Student: The target is the phosphohistidine phosphatase SixA: MKLYLVHHGEARSKEEDPDRNLTEKGLEDVRRVVAYASRHMEIRPAQIIHSGKTRAKQTADVWAENLKPSRGIIAMEYLNPMDNPAVWAERVSDAGDDLMLVGHLPHIKRMTSLLLCGNPDNAIVNFQNGGIVCLSREENGNWAVCWFILPSMVS

The starting binder is a nanobody, numbered sequentially along its chain: QVQLQESGGGLVQAGGSLRLSCAASGSISRILSTGWYRQAPGKQRELVAAIKRSGRTYYANSVKGRFTISRDNAANTVYLQMNSLKPEDTAVYYCNVFGLGGDRQSGDYWGQGTQVTVSS

Backbone model:
């Protein structure tokens, strides 16, 4: 089972934009990562799930436009920045289909650490706005990092 | 749609026990976990315990060793046995079912909640 964890693209500050829409740079960074990853990686999530925050939805929409997941795109709870990472860590532990989650820091970083080493407070993977990290769950239930693609890595 | 009905809450002395039940009706095609959350006044809803489709269990550290989640598939019911209750266990307890269904019927389903009050 493959799990794709996506950090939303760069967003405007709340002071500039109460809805915190993606910046032009943030949207372009996401587009570049989607284009690169789609060309070089096999990415077929059955569903794309996001927090419902504007910046996460906008990021998920760019991925969904390219990937066209068979079960679509949906907002769900417990993907917000300060949410308990154990909720989604437990949900994905028995998931049969590949999934993409579009979320926020520190949540997705803490979730990644929880899956990989059992401790959400150990920093193992650093995300960038608009970046993607691929994790795999093996048959024994252990998780591993497959790859990651960050906007700083691609042209 | 999945409908969830909690029962078994109430007032209990510290050190006592309660057993919560969550009866499910309806269906969701891809149930991944069933669990219990709780929310104390002024606090965020927190995951207490979950049981996976596989039968694996999860417990929050604050309840590990005192609470036991179990499932009766024939009765379509999930239980939370709560022993050695403490005043800090006082909260509304919610049953939750989570699934990734076909035709975009994915999501969380919640019960109405049942109050648990632990007096000192």
């Amino acid at each position: 089972m493959k799990l794709y964890l996506v950090h939303h693209g760069e967003a405007r500050s709340k002071e500039e934009d109460p809805d915190r829409n993606l910046t032009e740079k943030g949207l372009e960074d996401v587009r570049r990562v989607v284009a690169y990853a789609s060309r070089h990686m096999e990415i077929r999530p059955a569903q794309i799930i996001h927090s419902g925050k504007t910046r996460a939805k906008q990021t998920a929409d760019v991925w969904a436009e390219n990937l066209k997941p068979s079960r679509g795109i949906i907002a769900m709870e417990y993907l917000n920045p300060m949410d308990n990472p154990a909720v989604w860590a437990e949900r994905v532990s028995d998931a049969g289909d590949d999934l993409m989650l579009v979320g926020h820091l520190p949540h997705i970083k803490r979730m990644t650490s929880l899956l990989l080493c059992g401790n959400p407070d150990n920093a193992i993977v650093n995300f960038q706005n608009g970046g993607i990290v691929c994790l795999s769950r093996e048959e024994n239930g252990n998780w591993a990092v497959c790859w990651f693609i960050l906007p700083s890595m691609v042209s | 749609q999945v409908q969830l009905q909690e029962s078994g809450g109430g007032l209990v002395q510290a050190g006592g026990s309660l057993r919560l039940s969550c009866a499910a009706s309806g269906s969701i095609s891809r149930i991944l976990s069933t669990g219990w959350y709780r929310q104390a006044p002024g606090k965020q809803r927190e995951l207490v315990a979950a049981i996976k489709r596989s039968g694996r269990t999860y417990y929050a550290n604050s309840v590990k060793g005192r609470f036991t989640i179990s499932r009766d598939n024939a009765a379509n019911t999930v239980y939370l046995q709560m022993n050695s209750l403490k005043p800090e266990d006082t909260a509304v307890y919610y049953c939750n079912v989570f699934g990734l269904g076909g035709d975009r019927q994915s999501g969380d389903y919640w019960g109405q909640g049942t109050q648990v009050t632990v007096s000192s």

Where does it sit?

Tutor: On a SixA surface combining the helix from Ala86 to Asp94, strand residues such as Gln47, Ile49 and Met76, and nearby loops. Every structure and binding outcome here is computed, not measured. Swapped residues are always the nanobody's, and the partners they touch are SixA's.

Student: The first variant takes phenylalanine 98 to histidine and arginine 104 to histidine, both in CDR3. Phe98 packs against Met76, Trp88 and Arg91, while Arg104 grazes Arg71 and Gly72. Does it stick better?

Tutor: No, predicted binding is far worse, with no reliable pose. Histidine may be too polar for Phe98's niche, but either swap could contribute.

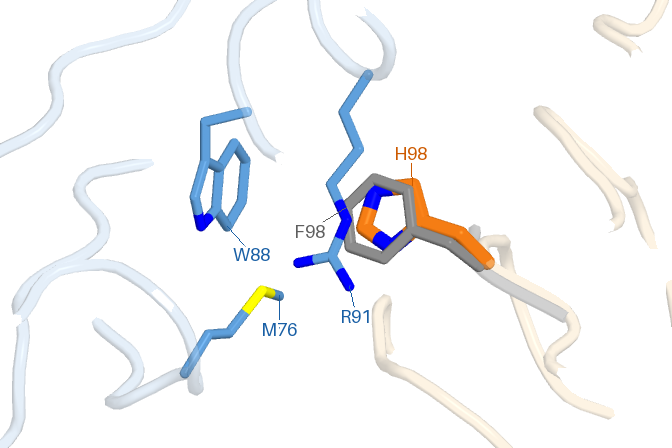
Phenylalanine 98 to histidine, overlaid on the parent's pose near Met76, Trp88 and Arg91, with the old side chain gray, the new orange and target residues blue. Here and below, any dashes link polar atoms that lie close in one sampled model; the discussion ignores those that don't recur across predictions.

Student: Is lysine 52 to arginine, with aspartate 103 to serine, likely to be stickier? Lys52 in CDR2 salt-bridges Glu90 and rests against Asp94; Asp103 has no lasting partner.

Tutor: Yes, likely stickier, so this becomes the parent sequence. Arg52 keeps the bridge and lies against Ser93 and Asp94, while Ser103 stays free. Arginine's broad charged tip plausibly suits this acidic patch, though losing Asp103's charge might also help.

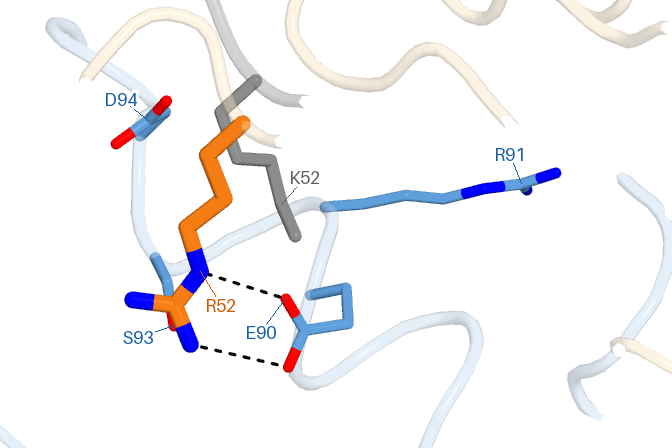
Lysine 52 to arginine, with Glu90, Ser93 and Asp94.

Student: What does phenylalanine 98 to leucine do to affinity, at that contact with Met76, Trp88 and Arg91?

Tutor: It sharply reduces predicted affinity, leaving no dependable pose. Leucine is also hydrophobic, so the site seems to need the phenyl ring's size and flat shape.

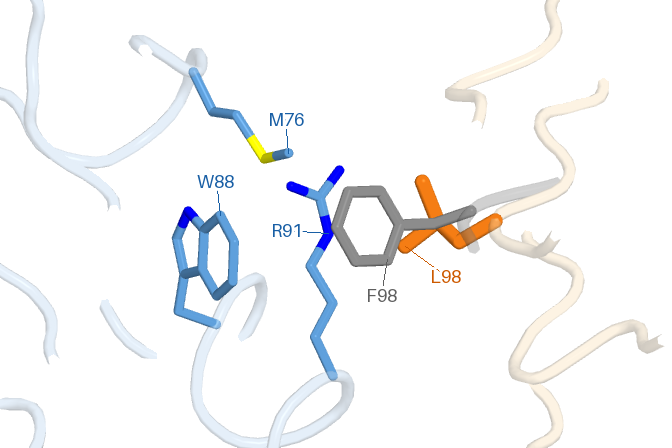
Phenylalanine 98 to leucine, overlaid on the parent's pose near Met76, Trp88 and Arg91.

Student: Take arginine 52 to histidine, serine 54 to tryptophan, serine 106 to asparagine and aspartate 108 to serine. Arg52 bridges to Glu90 and Asp108 to Arg91; Ser54 hydrogen-bonds to Asp94, and Ser106 brushes Gln47, Ile74 and Met76. Does it attach better?

Tutor: No, it is expected to attach far less well, and its placement is uncertain. Removing two salt-bridging side chains while adding bulk beside Asp94 could explain that.

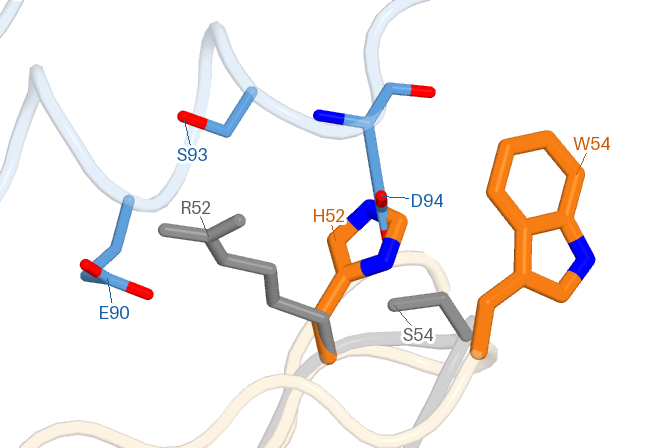
Arginine 52 to histidine and serine 54 to tryptophan, overlaid on the parent's pose near Glu90, Ser93 and Asp94.

Student: Gly107 in CDR3 only skims Met76. Is glycine 107 to valine likely to strengthen binding?

Tutor: Yes, likely, and it carries forward. Val107 still only skims Met76, so its contacts don't explain the gain; perhaps it stiffens the loop. Elsewhere, the binder's Tyr37 meets Val87 and its Asn96 hydrogen-bonds to Arg91, while its Arg30 loses both a bridge to Asp97 and an unfavorable approach to Arg71.

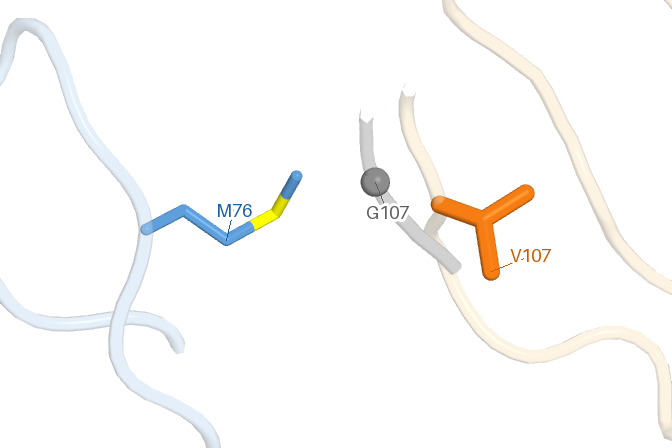
Glycine 107 to valine, beside Met76.

Student: Do tyrosine 58 to lysine and serine 106 to leucine make it stick better? Tyr58 in CDR2 covers Ala86 and Glu90, and Ser106 now hydrogen-bonds to Gln47.

Tutor: No, modelled binding is much worse. Lys58 bridges to Glu90, and Leu106 keeps a backbone bond to Gln47 while reaching Ile49 and Leu99. But framework Leu47 leaves Ala86 and Val87, suggesting that a new charge pair cannot replace packing along the helix.

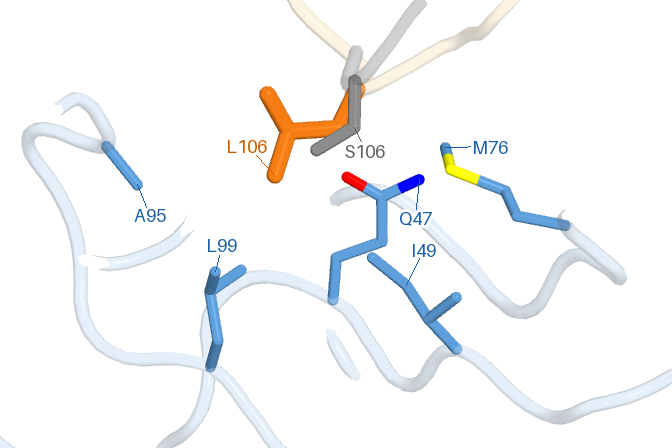
Serine 106 to leucine, with Gln47, Ile49 and Leu99.

Student: Is phenylalanine 98 to leucine with arginine 104 to histidine stickier? Phe98 has its usual partners, and Arg104 now lies against Arg71 and bridges to Asp97.

Tutor: Likely far less sticky, with no convincing pose. Leu98 alone has that effect in an earlier parent, so this says little about His104.

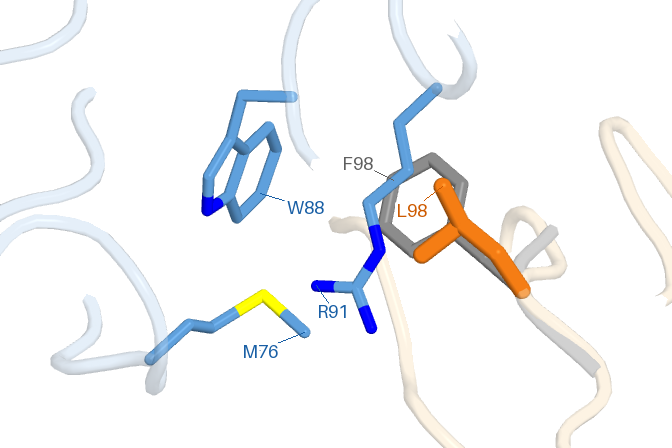
Phenylalanine 98 to leucine, overlaid on the parent's pose near Met76, Trp88 and Arg91.

Student: What does serine 106 to leucine alone do to affinity, given serine's hydrogen bonds to Gln47?

Tutor: It leaves predicted affinity about the same, and the parent sequence stays. Leucine keeps the backbone bond and trades the side-chain bond for packing on Ile49 and Leu99, apparently an even exchange. That points to Lys58 as the problem in the earlier pair.

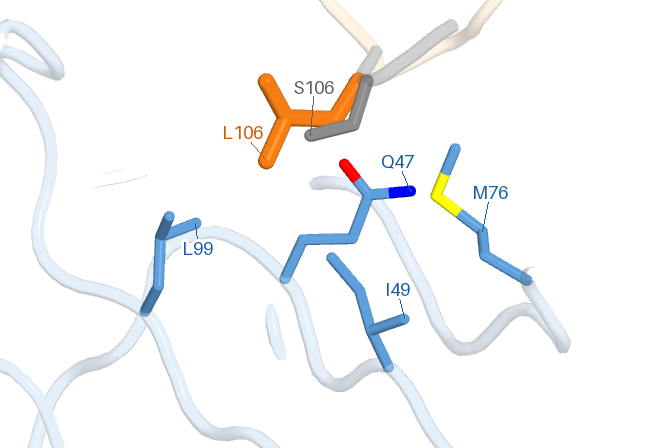
Serine 106 to leucine, with Gln47, Ile49, Met76 and Leu99.

Student: Does it attach better with arginine 53 to serine, glutamine 105 to serine and serine 106 to valine? Arg53 leans on Asp94 with a backbone hydrogen bond, Gln105 grazes Gln47 and Arg71, and Ser106 bonds to Gln47.

Tutor: Yes, it is predicted to attach better, making a new parent sequence. Ser53 adds a side-chain hydrogen bond to Asp94, and Ser105 makes one to Gln47. Val106 keeps its backbone bond and nestles against Ile49 and Met76. The trio may work by supplying polar bonds and hydrophobic packing together.

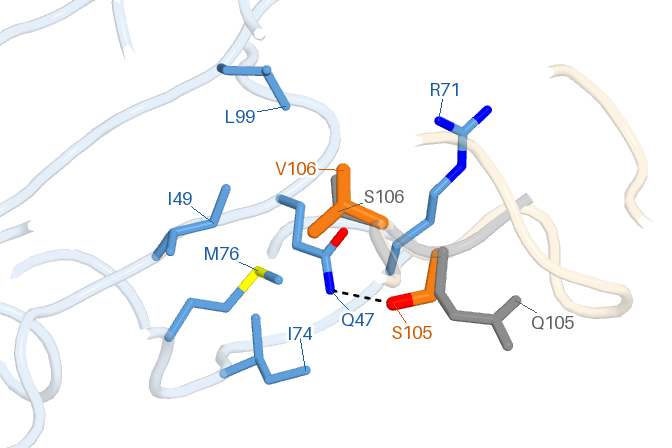
Serine 106 to valine and glutamine 105 to serine, with Gln47, Ile49 and Met76.

Student: Are leucine 32 to valine, tyrosine 58 to leucine and valine 106 to isoleucine likely to strengthen binding? Leu32 in CDR1 touches Ala95, Tyr58 covers Ala86 and Glu90, and Val106 meets Gln47, Ile49 and Met76.

Tutor: No, they probably weaken it greatly. Val32 shifts to Asp94, Leu58 reaches only Ala86, and Ile106 retains packing but loses the backbone bond to Gln47. Framework contacts with Ala86 and Val87 thin again, hinting that tyrosine's ring helps seat the helix, though no swap is isolated.

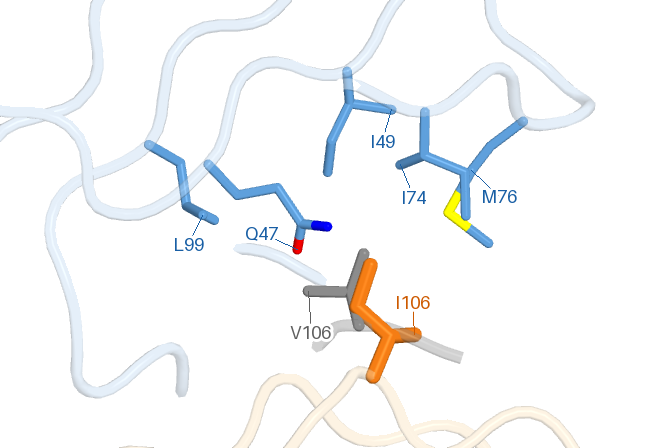
Valine 106 to isoleucine, with Gln47, Ile49 and Met76.

Student: Do arginine 104 to leucine and aspartate 108 to glutamate make it stick better? Arg104 sits against Arg71, with a backbone bond despite their like charges. Asp108 touches Met76 and bridges to Arg91, near Glu77.

Tutor: No, computed binding is far worse, and no pose is trustworthy. Glutamate keeps the charge, but its extra length might misplace it between Arg91 and the repelling Glu77. Leu104 could also be responsible.

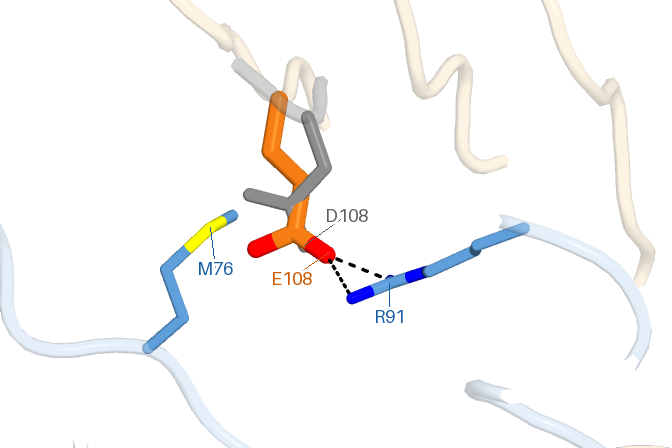
Aspartate 108 to glutamate, with Met76 and Arg91.

Student: Consider serine 54 to glycine, leucine 100 to alanine, arginine 104 to threonine and valine 107 to proline. Ser54 bonds to Asp94 and Arg104 to Arg71; Leu100 and Val107 brush Arg71 and Met76 respectively. Stickier?

Tutor: Likely much less sticky, without a settled pose. Glycine removes a hydroxyl that bonds to Asp94 and proline may distort CDR3, but the effects can't be separated.

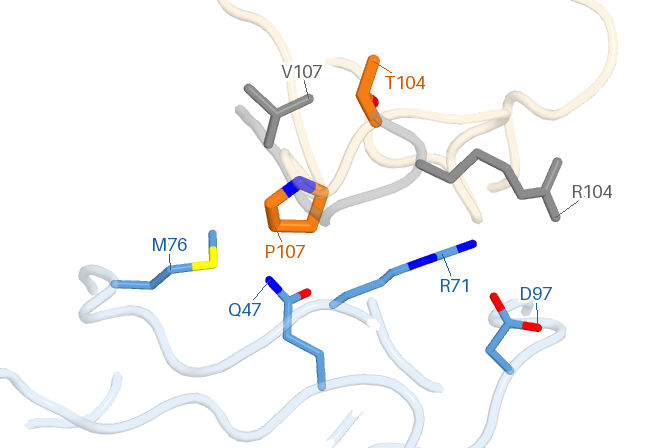
Arginine 104 to threonine and valine 107 to proline, with Gln47, Arg71, Met76 and Asp97.

Student: What happens to affinity with alanine 50 to glutamate, serine 53 to tyrosine, serine 54 to tyrosine and phenylalanine 98 to tryptophan? Ala50 just reaches Glu90, both serines bond to Asp94, and Phe98 meets Met76, Trp88 and Arg91.

Tutor: Predicted affinity drops steeply, and the binder cannot be placed with confidence. Glu50 may repel Glu90, and the three bulkier side chains may crowd their sites.

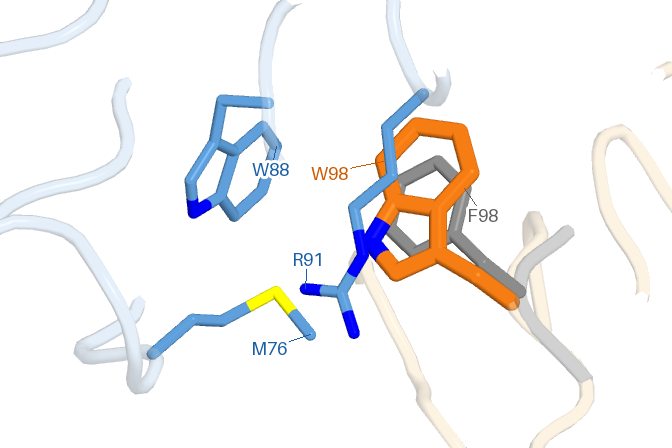
Phenylalanine 98 to tryptophan, overlaid on the parent's pose near Met76, Trp88 and Arg91.

Student: Does it attach better after serine 29 to phenylalanine, serine 53 to arginine, serine 105 to glutamine and valine 106 to serine? Ser29 is free, Ser53 bonds to Asp94, Ser105 and Val106 bond to Gln47, and Val106 also touches Ile49 and Met76.

Tutor: No, modelled attachment is far poorer. Phe29 finds no partner, and Gln105 and Ser106 largely let go. Arg53 bridges to Asp94, but the binder's Ser54 loses its bonds there. Undoing the earlier trio is the likely cost, although Phe29 may contribute.

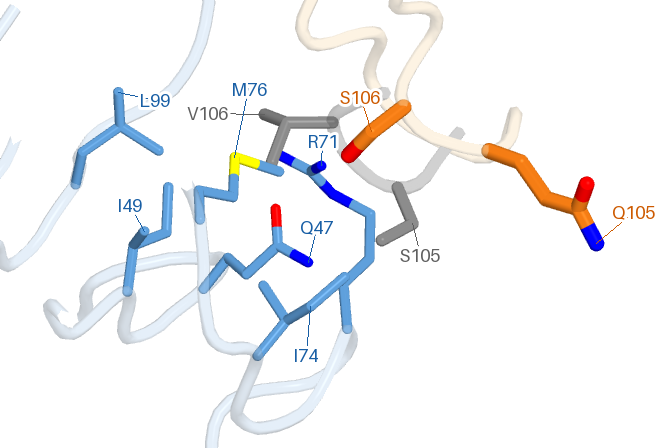
Valine 106 to serine and serine 105 to glutamine, with Gln47, Ile49 and Met76.

Student: Are leucine 32 to isoleucine, serine 33 to valine, glycine 101 to aspartate and arginine 104 to glycine likely to strengthen binding? Leu32 touches Ala95, Ser33 grazes Glu90 and Arg91, Gly101 is free, and Arg104 lies against Arg71.

Tutor: Yes, likely, and all four are kept. Ile32 spans Asp94 and Ala95, Val33 packs against Glu90 and Arg91, and the binder's Arg52 adds a bridge to Asp94. Asp101 stays free, and Gly104 hardly meets Arg71. Fuller CDR1 packing and relief from charge repulsion are both plausible causes.

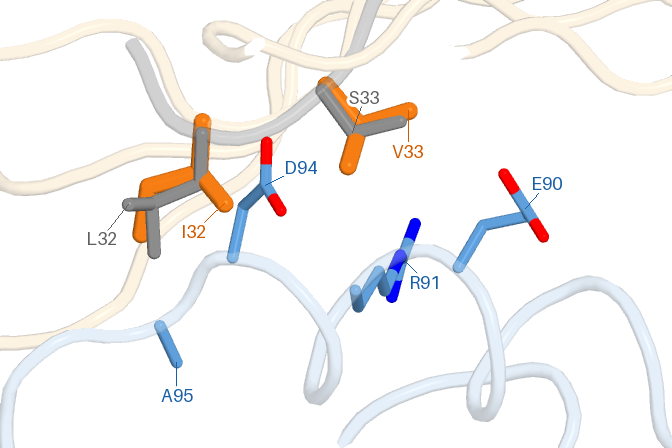
Leucine 32 to isoleucine and serine 33 to valine, with Glu90, Arg91, Asp94 and Ala95.

Student: Which design is best overall?

Tutor: That last variant, predicted to bind far better than the start, with a confidently modelled interface: QVQLQESGGGLVQAGGSLRLSCAASGSISRIIVTGWYRQAPGKQRELVAAIRSSGRTYYANSVKGRFTISRDNAANTVYLQMNSLKPEDTAVYYCNVFGLDGSGSVVDYWGQGTQVTVSS

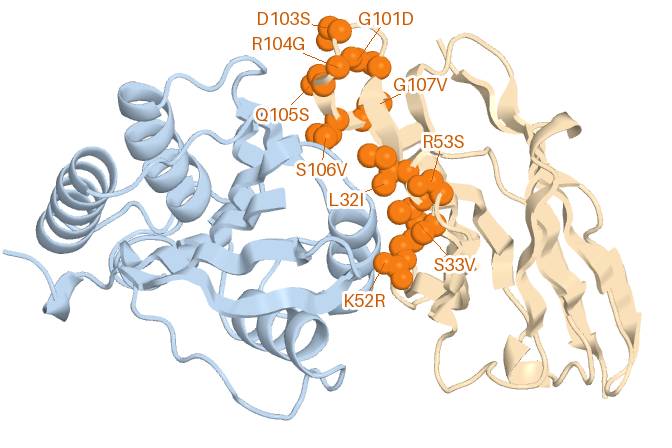
The final complex, with SixA pale blue, the nanobody pale orange and side chains that differ from the start as orange spheres.

Student: So what does SixA want from a binder?

Tutor: The predictions favor Phe98 against Met76, Trp88 and Arg91, and Tyr58 over Ala86 and Glu90, supported by framework Tyr37, Leu47 and Trp110. The target's acidic Glu90 and Asp94 suit Arg52 and the small hydroxyls of Ser53 and Ser54, with branched Ile32 and Val33 packing alongside. In CDR3, they favor Ser105 and Val106 bonding to Gln47, valine over glycine at 107, and Asp108 paired with Arg91, while Arg104 is dispensable.

They argue most clearly against leucine at 98 and lysine at 58. With less certainty, since those swaps come in groups, avoid other replacements at either position, large aromatics at 53 and 54, and changes to Asp108.